# Substitutions in a minibinder against an Oxalobacteraceae ferredoxin

The target was a ferredoxin from Oxalobacteraceae.

Target sequence: MQATQLRDRFNQVEQCIDNAAQMCEMSSDVPDRLRTCLTELEQESDHAIQAAEQGQAQEQIRQCVSKLEKIGDRAMQACSQSDYIDVQLQNAVRQARKAISSLKQQLH

Starting binder sequence: SPEAAAIIKKGKAFYEEAADVADQSENPLAEQYLQEVEKLFAEVMDLVKQGKLDEAEAPLEQMLQEYGEPFEVLKAEVEAANNN

The two are predicted to dock like this:
Amino acid sequence: MQATQLRDRFNQVEQCIDNAAQMCEMSSDVPDRLRTCLTELEQESDHAIQAAEQGQAQEQIRQCVSKLEKIGDRAMQACSQSDYIDVQLQNAVRQARKAISSLKQQLH
Amino acid sequence: SPEAAAIIKKGKAFYEEAADVADQSENPLAEQYLQEVEKLFAEVMDLVKQGKLDEAEAPLEQMLQEYGEPFEVLKAEVEAANNN
């Protein structure tokens, strides 16, 4: 994957994560587990972008993305286990996870 | 309430299965149908949160009846593609 394509993909992932975090802030009765997952996604997305910008080895980039995927899976599980979660918030989390999964597949 | 929980469980199960199919589908109709399912399920959830359980049944039935077969077709397309 070209460096500019990788940056574009991380920007797409970050945008989806930021949208989900914004929806979380606007929603009431959000479970603590989901709030924690979204905070972790924001932090790990920042770390992954910094690693890519610093030219770190591609294996380190893949490890960052794998960690994002695991956090995204936990976020999806938190949504599924929450009876009264806003559908729009659940969809925003789904879009973030989808973007992470697409990036992981592109990294091989 | 058990009545509210049953409505939520039914709608949530359909939405989550539809979303899973849409995530795997290359058919652009999948996201369009999911957007409509999302609107109907959001209406269901809003009515349940207001305690209007009888009123929630109509949009719930609409999402299941209008999008049940479309998502079964999309699911079959995804399964056929995965077997290639």

All structures and effects described here were computed rather than measured, each outcome reflecting how a predicted interface was rated.

1. Asp23His, in the binder's first helix, was strongly disfavored by the calculation relative to the starting design. Asp23 had lain against target Arg94 and formed a salt bridge with it, whereas the histidine design could not be placed on the target with confidence. A mostly neutral imidazole was probably a poor replacement for a carboxylate beside that arginine.

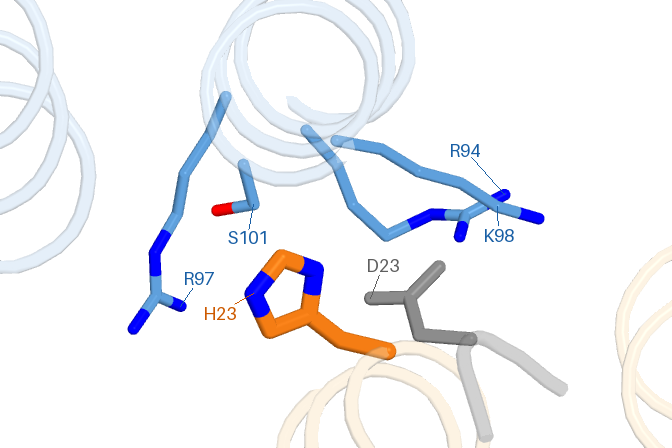
Asp23His is shown near target Arg94 and Lys98, with the old side chain in gray, the new one in orange and target residues in blue. Throughout, dashed lines are the polar contacts of just the one model drawn; a bond that most other predictions lack is treated as absent in the text.

2. The calculation heavily disfavored Ile8Lys with Glu16Ser, both in helix 1. Ile8 had rested on target loop residues Asp83 and Tyr84, and Glu16 had hydrogen-bonded to target Ser80 and Gln90. No reliable complex emerged. Losing a hydrophobic contact or shortening a polar side chain could each have been responsible.

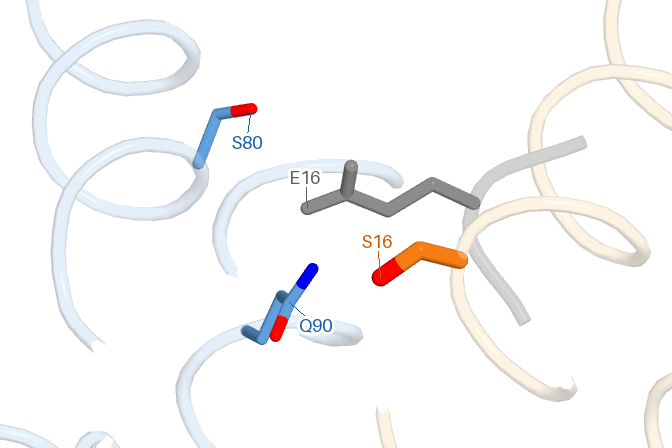
Glu16Ser is shown with target Ser80 and Gln90.

3. Lys12Leu, in helix 1, was also disfavored by a wide margin. The lysine had donated hydrogen bonds to the target backbone at Cys79 and Ser82, bonded to target Gln90 and leaned on Ser80. Leucine has no side-chain donor for this polar site, which may explain why its binding mode was left uncertain.

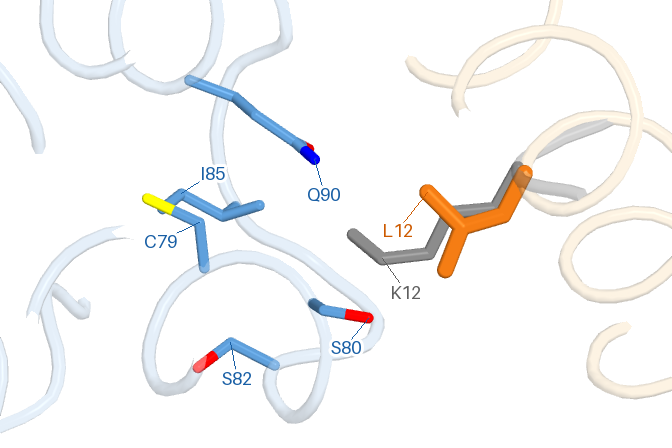
Lys12Leu is laid onto the earlier design's pose beside target Cys79, Ser82 and Gln90.

4. Ile8Val with Lys12Gln was plainly disfavored against the starting design. Val8 still touched target Tyr84 but no longer Asp83, while Gln12 kept the hydrogen bond to target Gln90 and lost those to the backbone. Elsewhere, binder Glu16 let go of target Gln90, and binder Lys49 of target Tyr84. A shorter, neutral donor may have served position 12 less well, although the valine could have shared the blame.

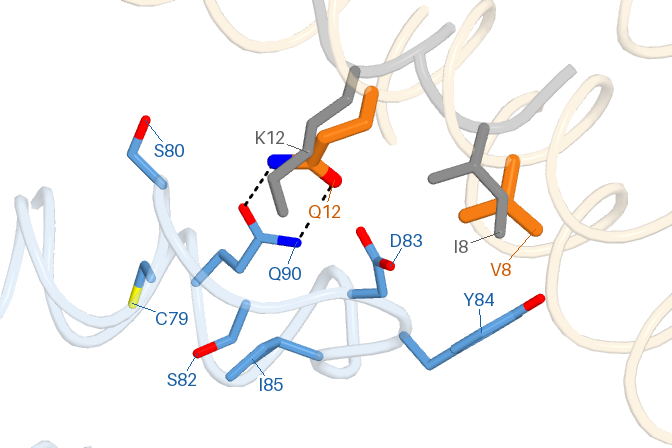
Lys12Gln and Ile8Val are shown with target Cys79, Ser82, Asp83, Tyr84 and Gln90.

5. Tyr15Ile, further along helix 1, was strongly disfavored. The tyrosine had packed against Val87 and Gln90 on a target helix, and without it the prediction settled on no dependable arrangement. Isoleucine is hydrophobic too, so the missing property was presumably the reach, flat face or hydroxyl of the phenol.

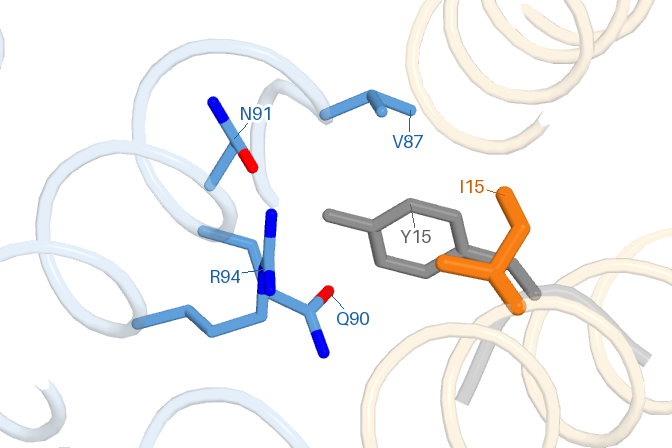
Tyr15Ile is superimposed on the earlier design's pose near target Val87, Gln90 and Asn91.

6. The calculation sharply disfavored Lys12Tyr. The lysine's hydrogen bonds to target Cys79, Ser82 and Gln90 had no counterpart to inspect, because the new complex was too uncertain. A rigid, uncharged ring probably could not present a donor to the backbone carbonyls as the flexible lysine had.

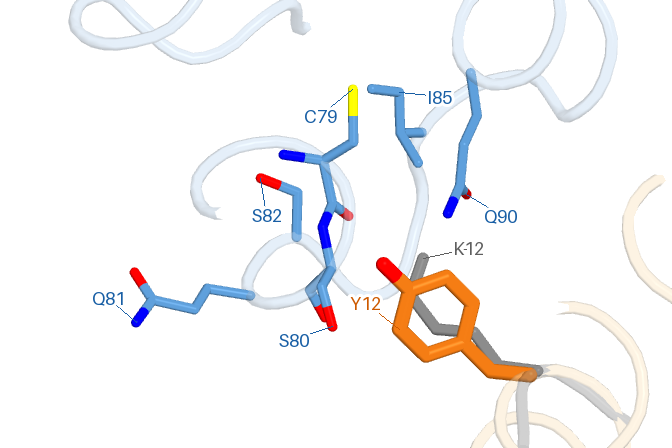
Lys12Tyr is overlaid on the earlier design's pose with target Cys79, Ser80, Ser82 and Gln90.

7. Glu38Asp, in helix 2, was heavily disfavored, leaving the starting design as the running best. Glu38 had lain across target Val87 and Asn91, and the aspartate design gave no trustworthy placement. Since the charge was unchanged, the likely cost was the missing methylene, which meant less packing surface and a carboxylate held closer to the binder's helix.

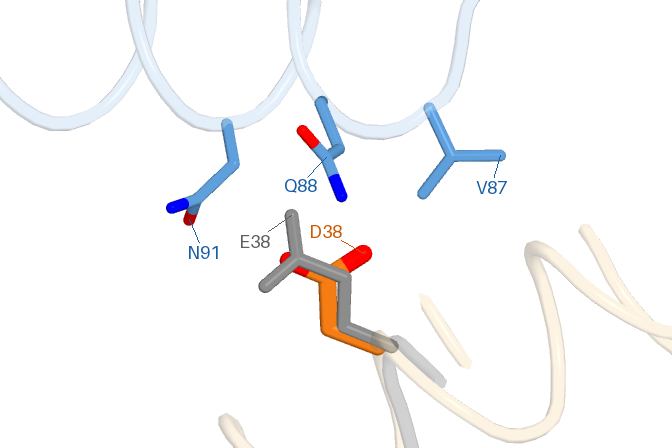
Glu38Asp is shown with target Val87, Gln88 and Asn91.

8. Lys12Arg was favored by the calculation, and this design became the running best. Arginine kept the hydrogen bond to target Gln90 and moved its backbone bonds from target Cys79 and Ser82 to Asp83 and Ile85. The longer side chain, with its broad guanidinium donor, plausibly suited the carbonyls of this loop. Binder Tyr15 also gained a hydrogen bond to target Asn91, and binder Asp23 and Met45 reached target Lys98 and Asp86, respectively. In exchange, binder Ile8 lost target Asp83 and binder Lys49 lost target Tyr84.

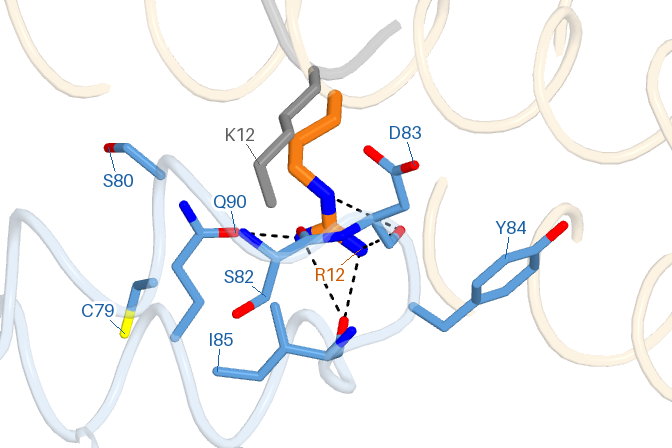
Lys12Arg is shown with target Cys79, Ser82, Asp83, Ile85 and Gln90.

9. On the Arg12 background, Ile8Leu with Phe41Tyr in helix 2 was strongly disfavored. Locally little changed: Leu8 touched target Asp83 as well as Tyr84, and Tyr41 sat on target Val87 as phenylalanine had. Binder Arg12, however, traded its hydrogen bonds to target Asp83, Ile85 and Gln90 for one to the Ser80 backbone and a salt bridge with Asp83. That rearrangement may have been costly, but it could not be assigned to either substitution.

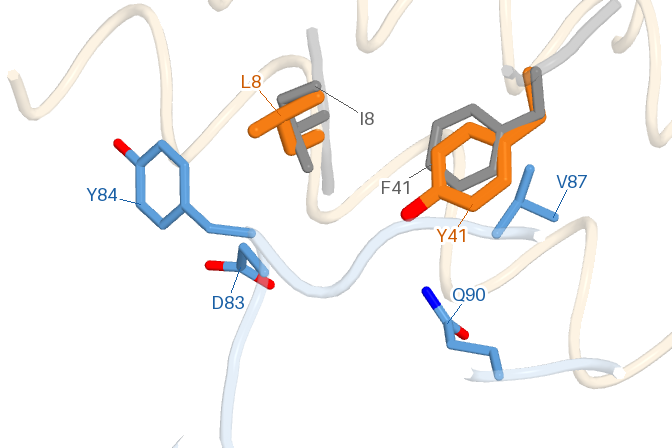
Ile8Leu and Phe41Tyr are shown with target Asp83, Tyr84 and Val87.

10. The calculation was essentially indifferent to Val48Glu in helix 2, which was not carried forward. Val48 had only grazed target Tyr84, and the glutamate found no consistent partner. Binder Asp23 slipped off target Lys98 and binder Met45 off target Tyr84 without evident cost. Position 48 appeared to lie at the margin of the interface.

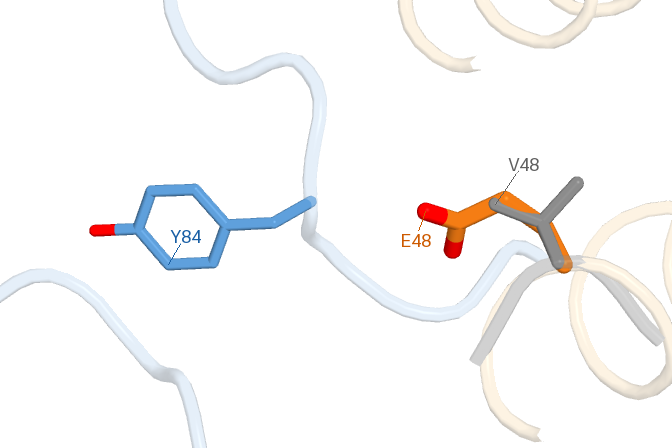
Val48Glu is shown beside target Tyr84.

11. Glu38Val with Met45Gln, both in helix 2, was favored, and the pair joined Arg12 in the running best. Val38 retained the packing against target Val87 and Asn91 and added Gln88, giving up the glutamate's hydrogen bond to Asn91. Met45 had rested on target Tyr84 and Asp86, whereas Gln45 lay against Asp86 and Val87 and hydrogen-bonded to the backbone of Ile85 and Val87. Binder Arg12 meanwhile gained backbone bonds to target Cys79 and Ser80 and released Ile85 and Gln90. Both a compact hydrophobe beside target Val87 and an amide able to pair with backbone groups made chemical sense, but neither was tested alone.

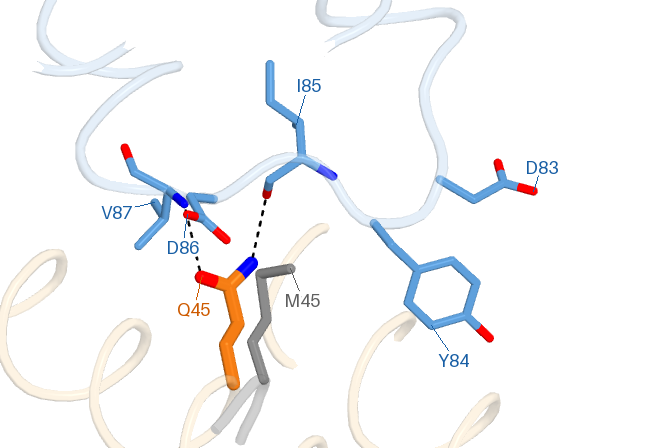
Met45Gln is shown with target Tyr84, Ile85, Asp86 and Val87.

12. Against this new running best, Leu34Tyr in helix 2 was disfavored. Like leucine, tyrosine packed against target Arg94, and it added a hydrogen bond to target Gln90. Binder Glu31 and Gln35 also gained bonds to target Gln95 and Asn91, respectively. Binder Tyr15, though, lost its contacts with target Gln90 and Asn91, suggesting that the larger ring had disturbed a neighbor worth more than the added hydrogen bonds.

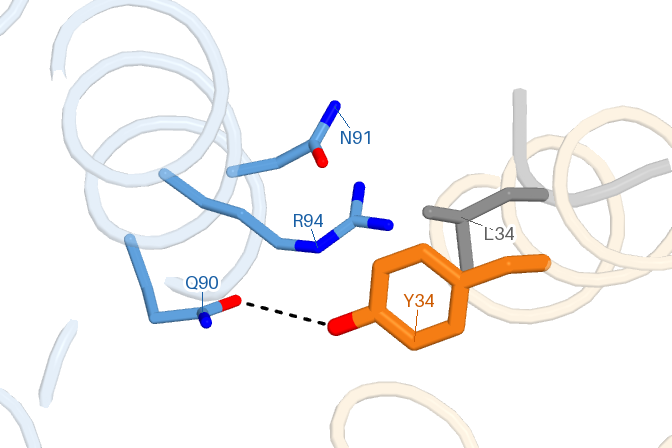
Leu34Tyr is shown with target Gln90, Asn91 and Arg94.

13. Arg12Lys with Phe41Tyr was neither favored nor disfavored, so Arg12 and Phe41 stayed. Arginine had bonded to the target backbone at Cys79, Ser80, Ser82 and Asp83. Lysine kept the bonds to Cys79 and Ser82, lay against Ser80 and Asp83 and bonded to target Gln90, while Tyr41 remained on target Val87. This tolerance hinted that Leu8 had been the trouble in design 9, although the backgrounds differed.

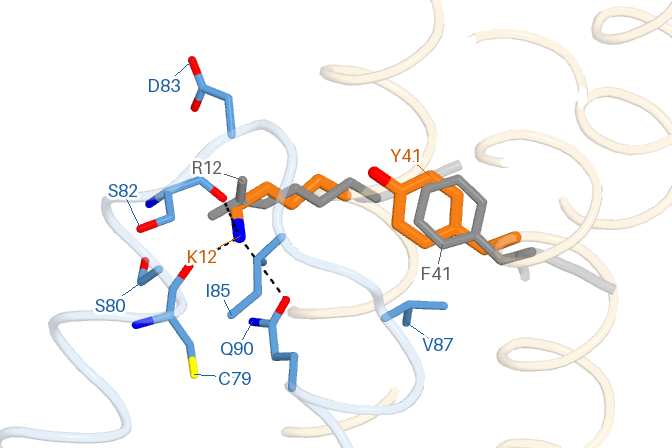
Arg12Lys and Phe41Tyr are shown with target Cys79, Ser82, Val87 and Gln90.

14. The calculation strongly disfavored Glu31Gly with Phe41Trp, both in helix 2. Glu31 had formed salt bridges with target Arg94 and Lys98, and glycine made no lasting contact. Trp41 still met target Val87, but losses elsewhere included the backbone hydrogen bond from binder Ala22 to target Lys98. The missing charge pairing was an obvious suspect, though glycine's low helix propensity or tryptophan's bulk could also have contributed.

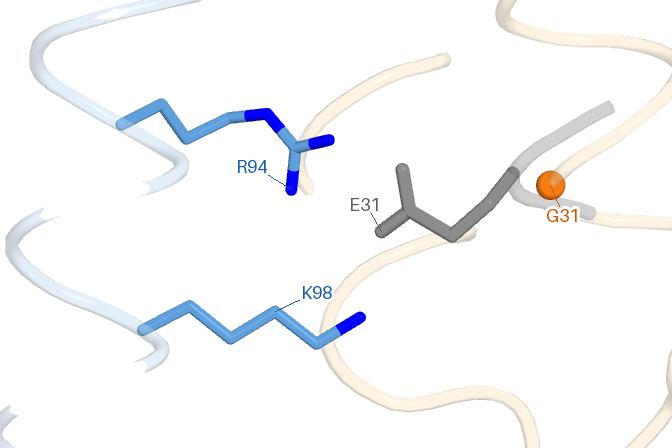
Glu31Gly is shown with target Arg94 and Lys98.

15. Glu16Asp made no appreciable difference to the calculation and was not retained. The shorter acid preserved the hydrogen bond to target Gln90, although binder Arg12 lost its backbone bonds to target Ser80 and Asp83. Unlike position 38, this site seemed able to spare a methylene.

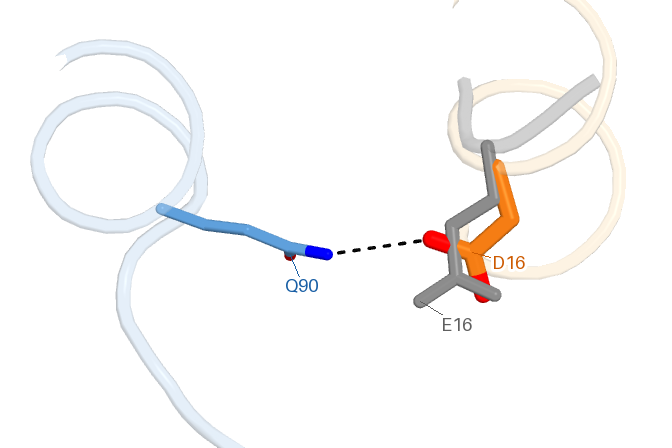
Glu16Asp is shown beside target Gln90.

16. Ala22Ser, in helix 1, came out level with the running best, which kept its alanine. In both designs this residue hydrogen-bonded to target Lys98 through its own backbone, which probably explains why adding a side-chain hydroxyl mattered so little.

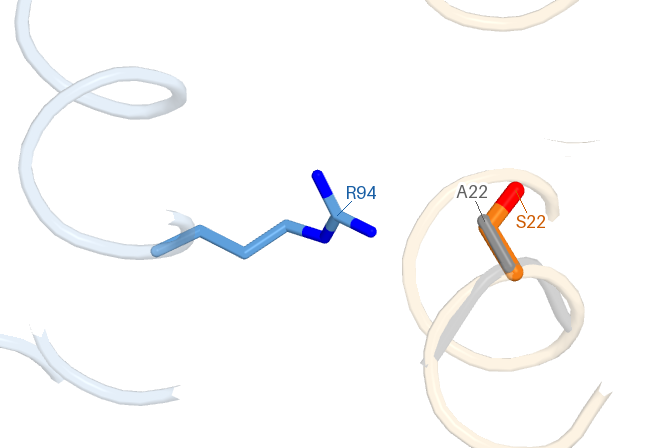
Ala22Ser is shown near target Arg94.

17. The calculation showed no real preference for or against Leu34Met, and leucine stayed. Methionine covered target Arg94 as leucine had. Binder Glu31 gained a hydrogen bond to target Gln95, while binder Val38 lost target Val87 and binder Lys49 lost its salt bridge with target Asp86. A flexible aliphatic chain apparently fitted here without the disturbance to binder Tyr15 seen with tyrosine.

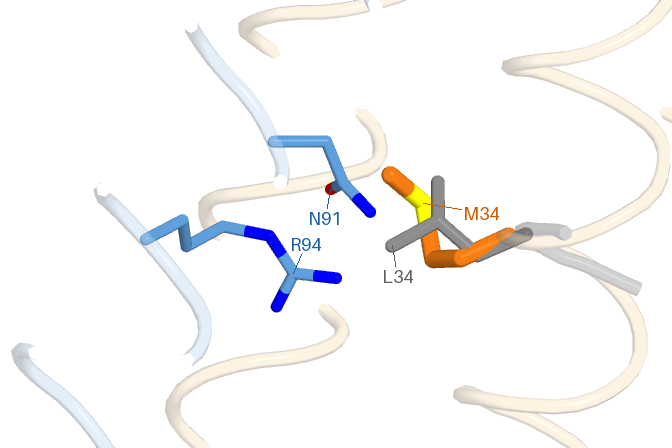
Leu34Met is shown with target Asn91 and Arg94.

18. Val38Tyr with Ala42Lys, a turn apart on helix 2, was plainly disfavored. Tyr38 touched target Val87, Gln88 and Asn91, just as valine had, and position 42 switched from target Gln88 to Val87. On the other helix, binder Ile8 lost target Tyr84, and binder Arg12 shifted from target Cys79 and Ser80 to Ile85 and Gln90. The added bulk may have nudged the whole binder, though the two substitutions were not separated.

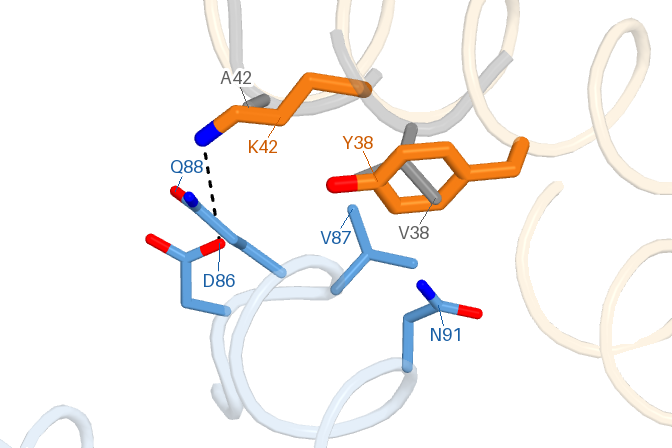
Val38Tyr and Ala42Lys are shown with target Val87, Gln88 and Asn91.

The best design overall was design 11, carrying Lys12Arg, Glu38Val and Met45Gln. It was strongly favored over the starting design, and its interface was predicted with confidence.

Final binder sequence: SPEAAAIIKKGRAFYEEAADVADQSENPLAEQYLQEVVKLFAEVQDLVKQGKLDEAEAPLEQMLQEYGEPFEVLKAEVEAANNN

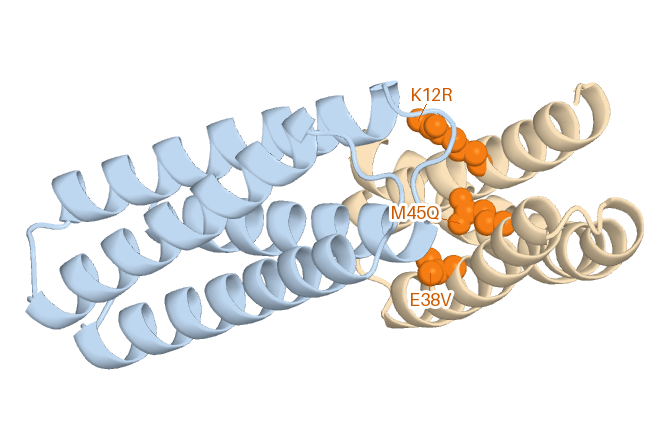
The final complex is shown with the target in pale blue, the binder in pale orange and the Lys12Arg, Glu38Val and Met45Gln side chains as orange spheres.

Taken together, the predictions favored a binder that offered hydrogen bonds to the target backbone between Cys79 and Val87. Binder position 12 called for a long, positively charged donor, with arginine ahead of lysine in the only isolated comparison. Glutamine at 45 bonded to the far end of that stretch and was favored together with valine at 38. Around target Val87, Gln90 and Asn91, the preferred binder surface combined that valine with aromatic Tyr15 and Phe41 and an acid of either length at 16, while Ile8 covered target Tyr84. Target Arg94 and Lys98 were best met by acids at binder positions 23 and 31, with leucine or methionine at 34.

The predictions argued against leucine or tyrosine at binder position 12, isoleucine at 15, histidine at 23, tyrosine at 34 and aspartate at 38. With less certainty, because the substitutions came in pairs, they also discouraged replacing Ile8, removing the acid at 16 or 31, and putting much larger side chains at 38, 41 or 42. Positions 22 and 48 tolerated the substitutions tried, with no predicted gain in binding.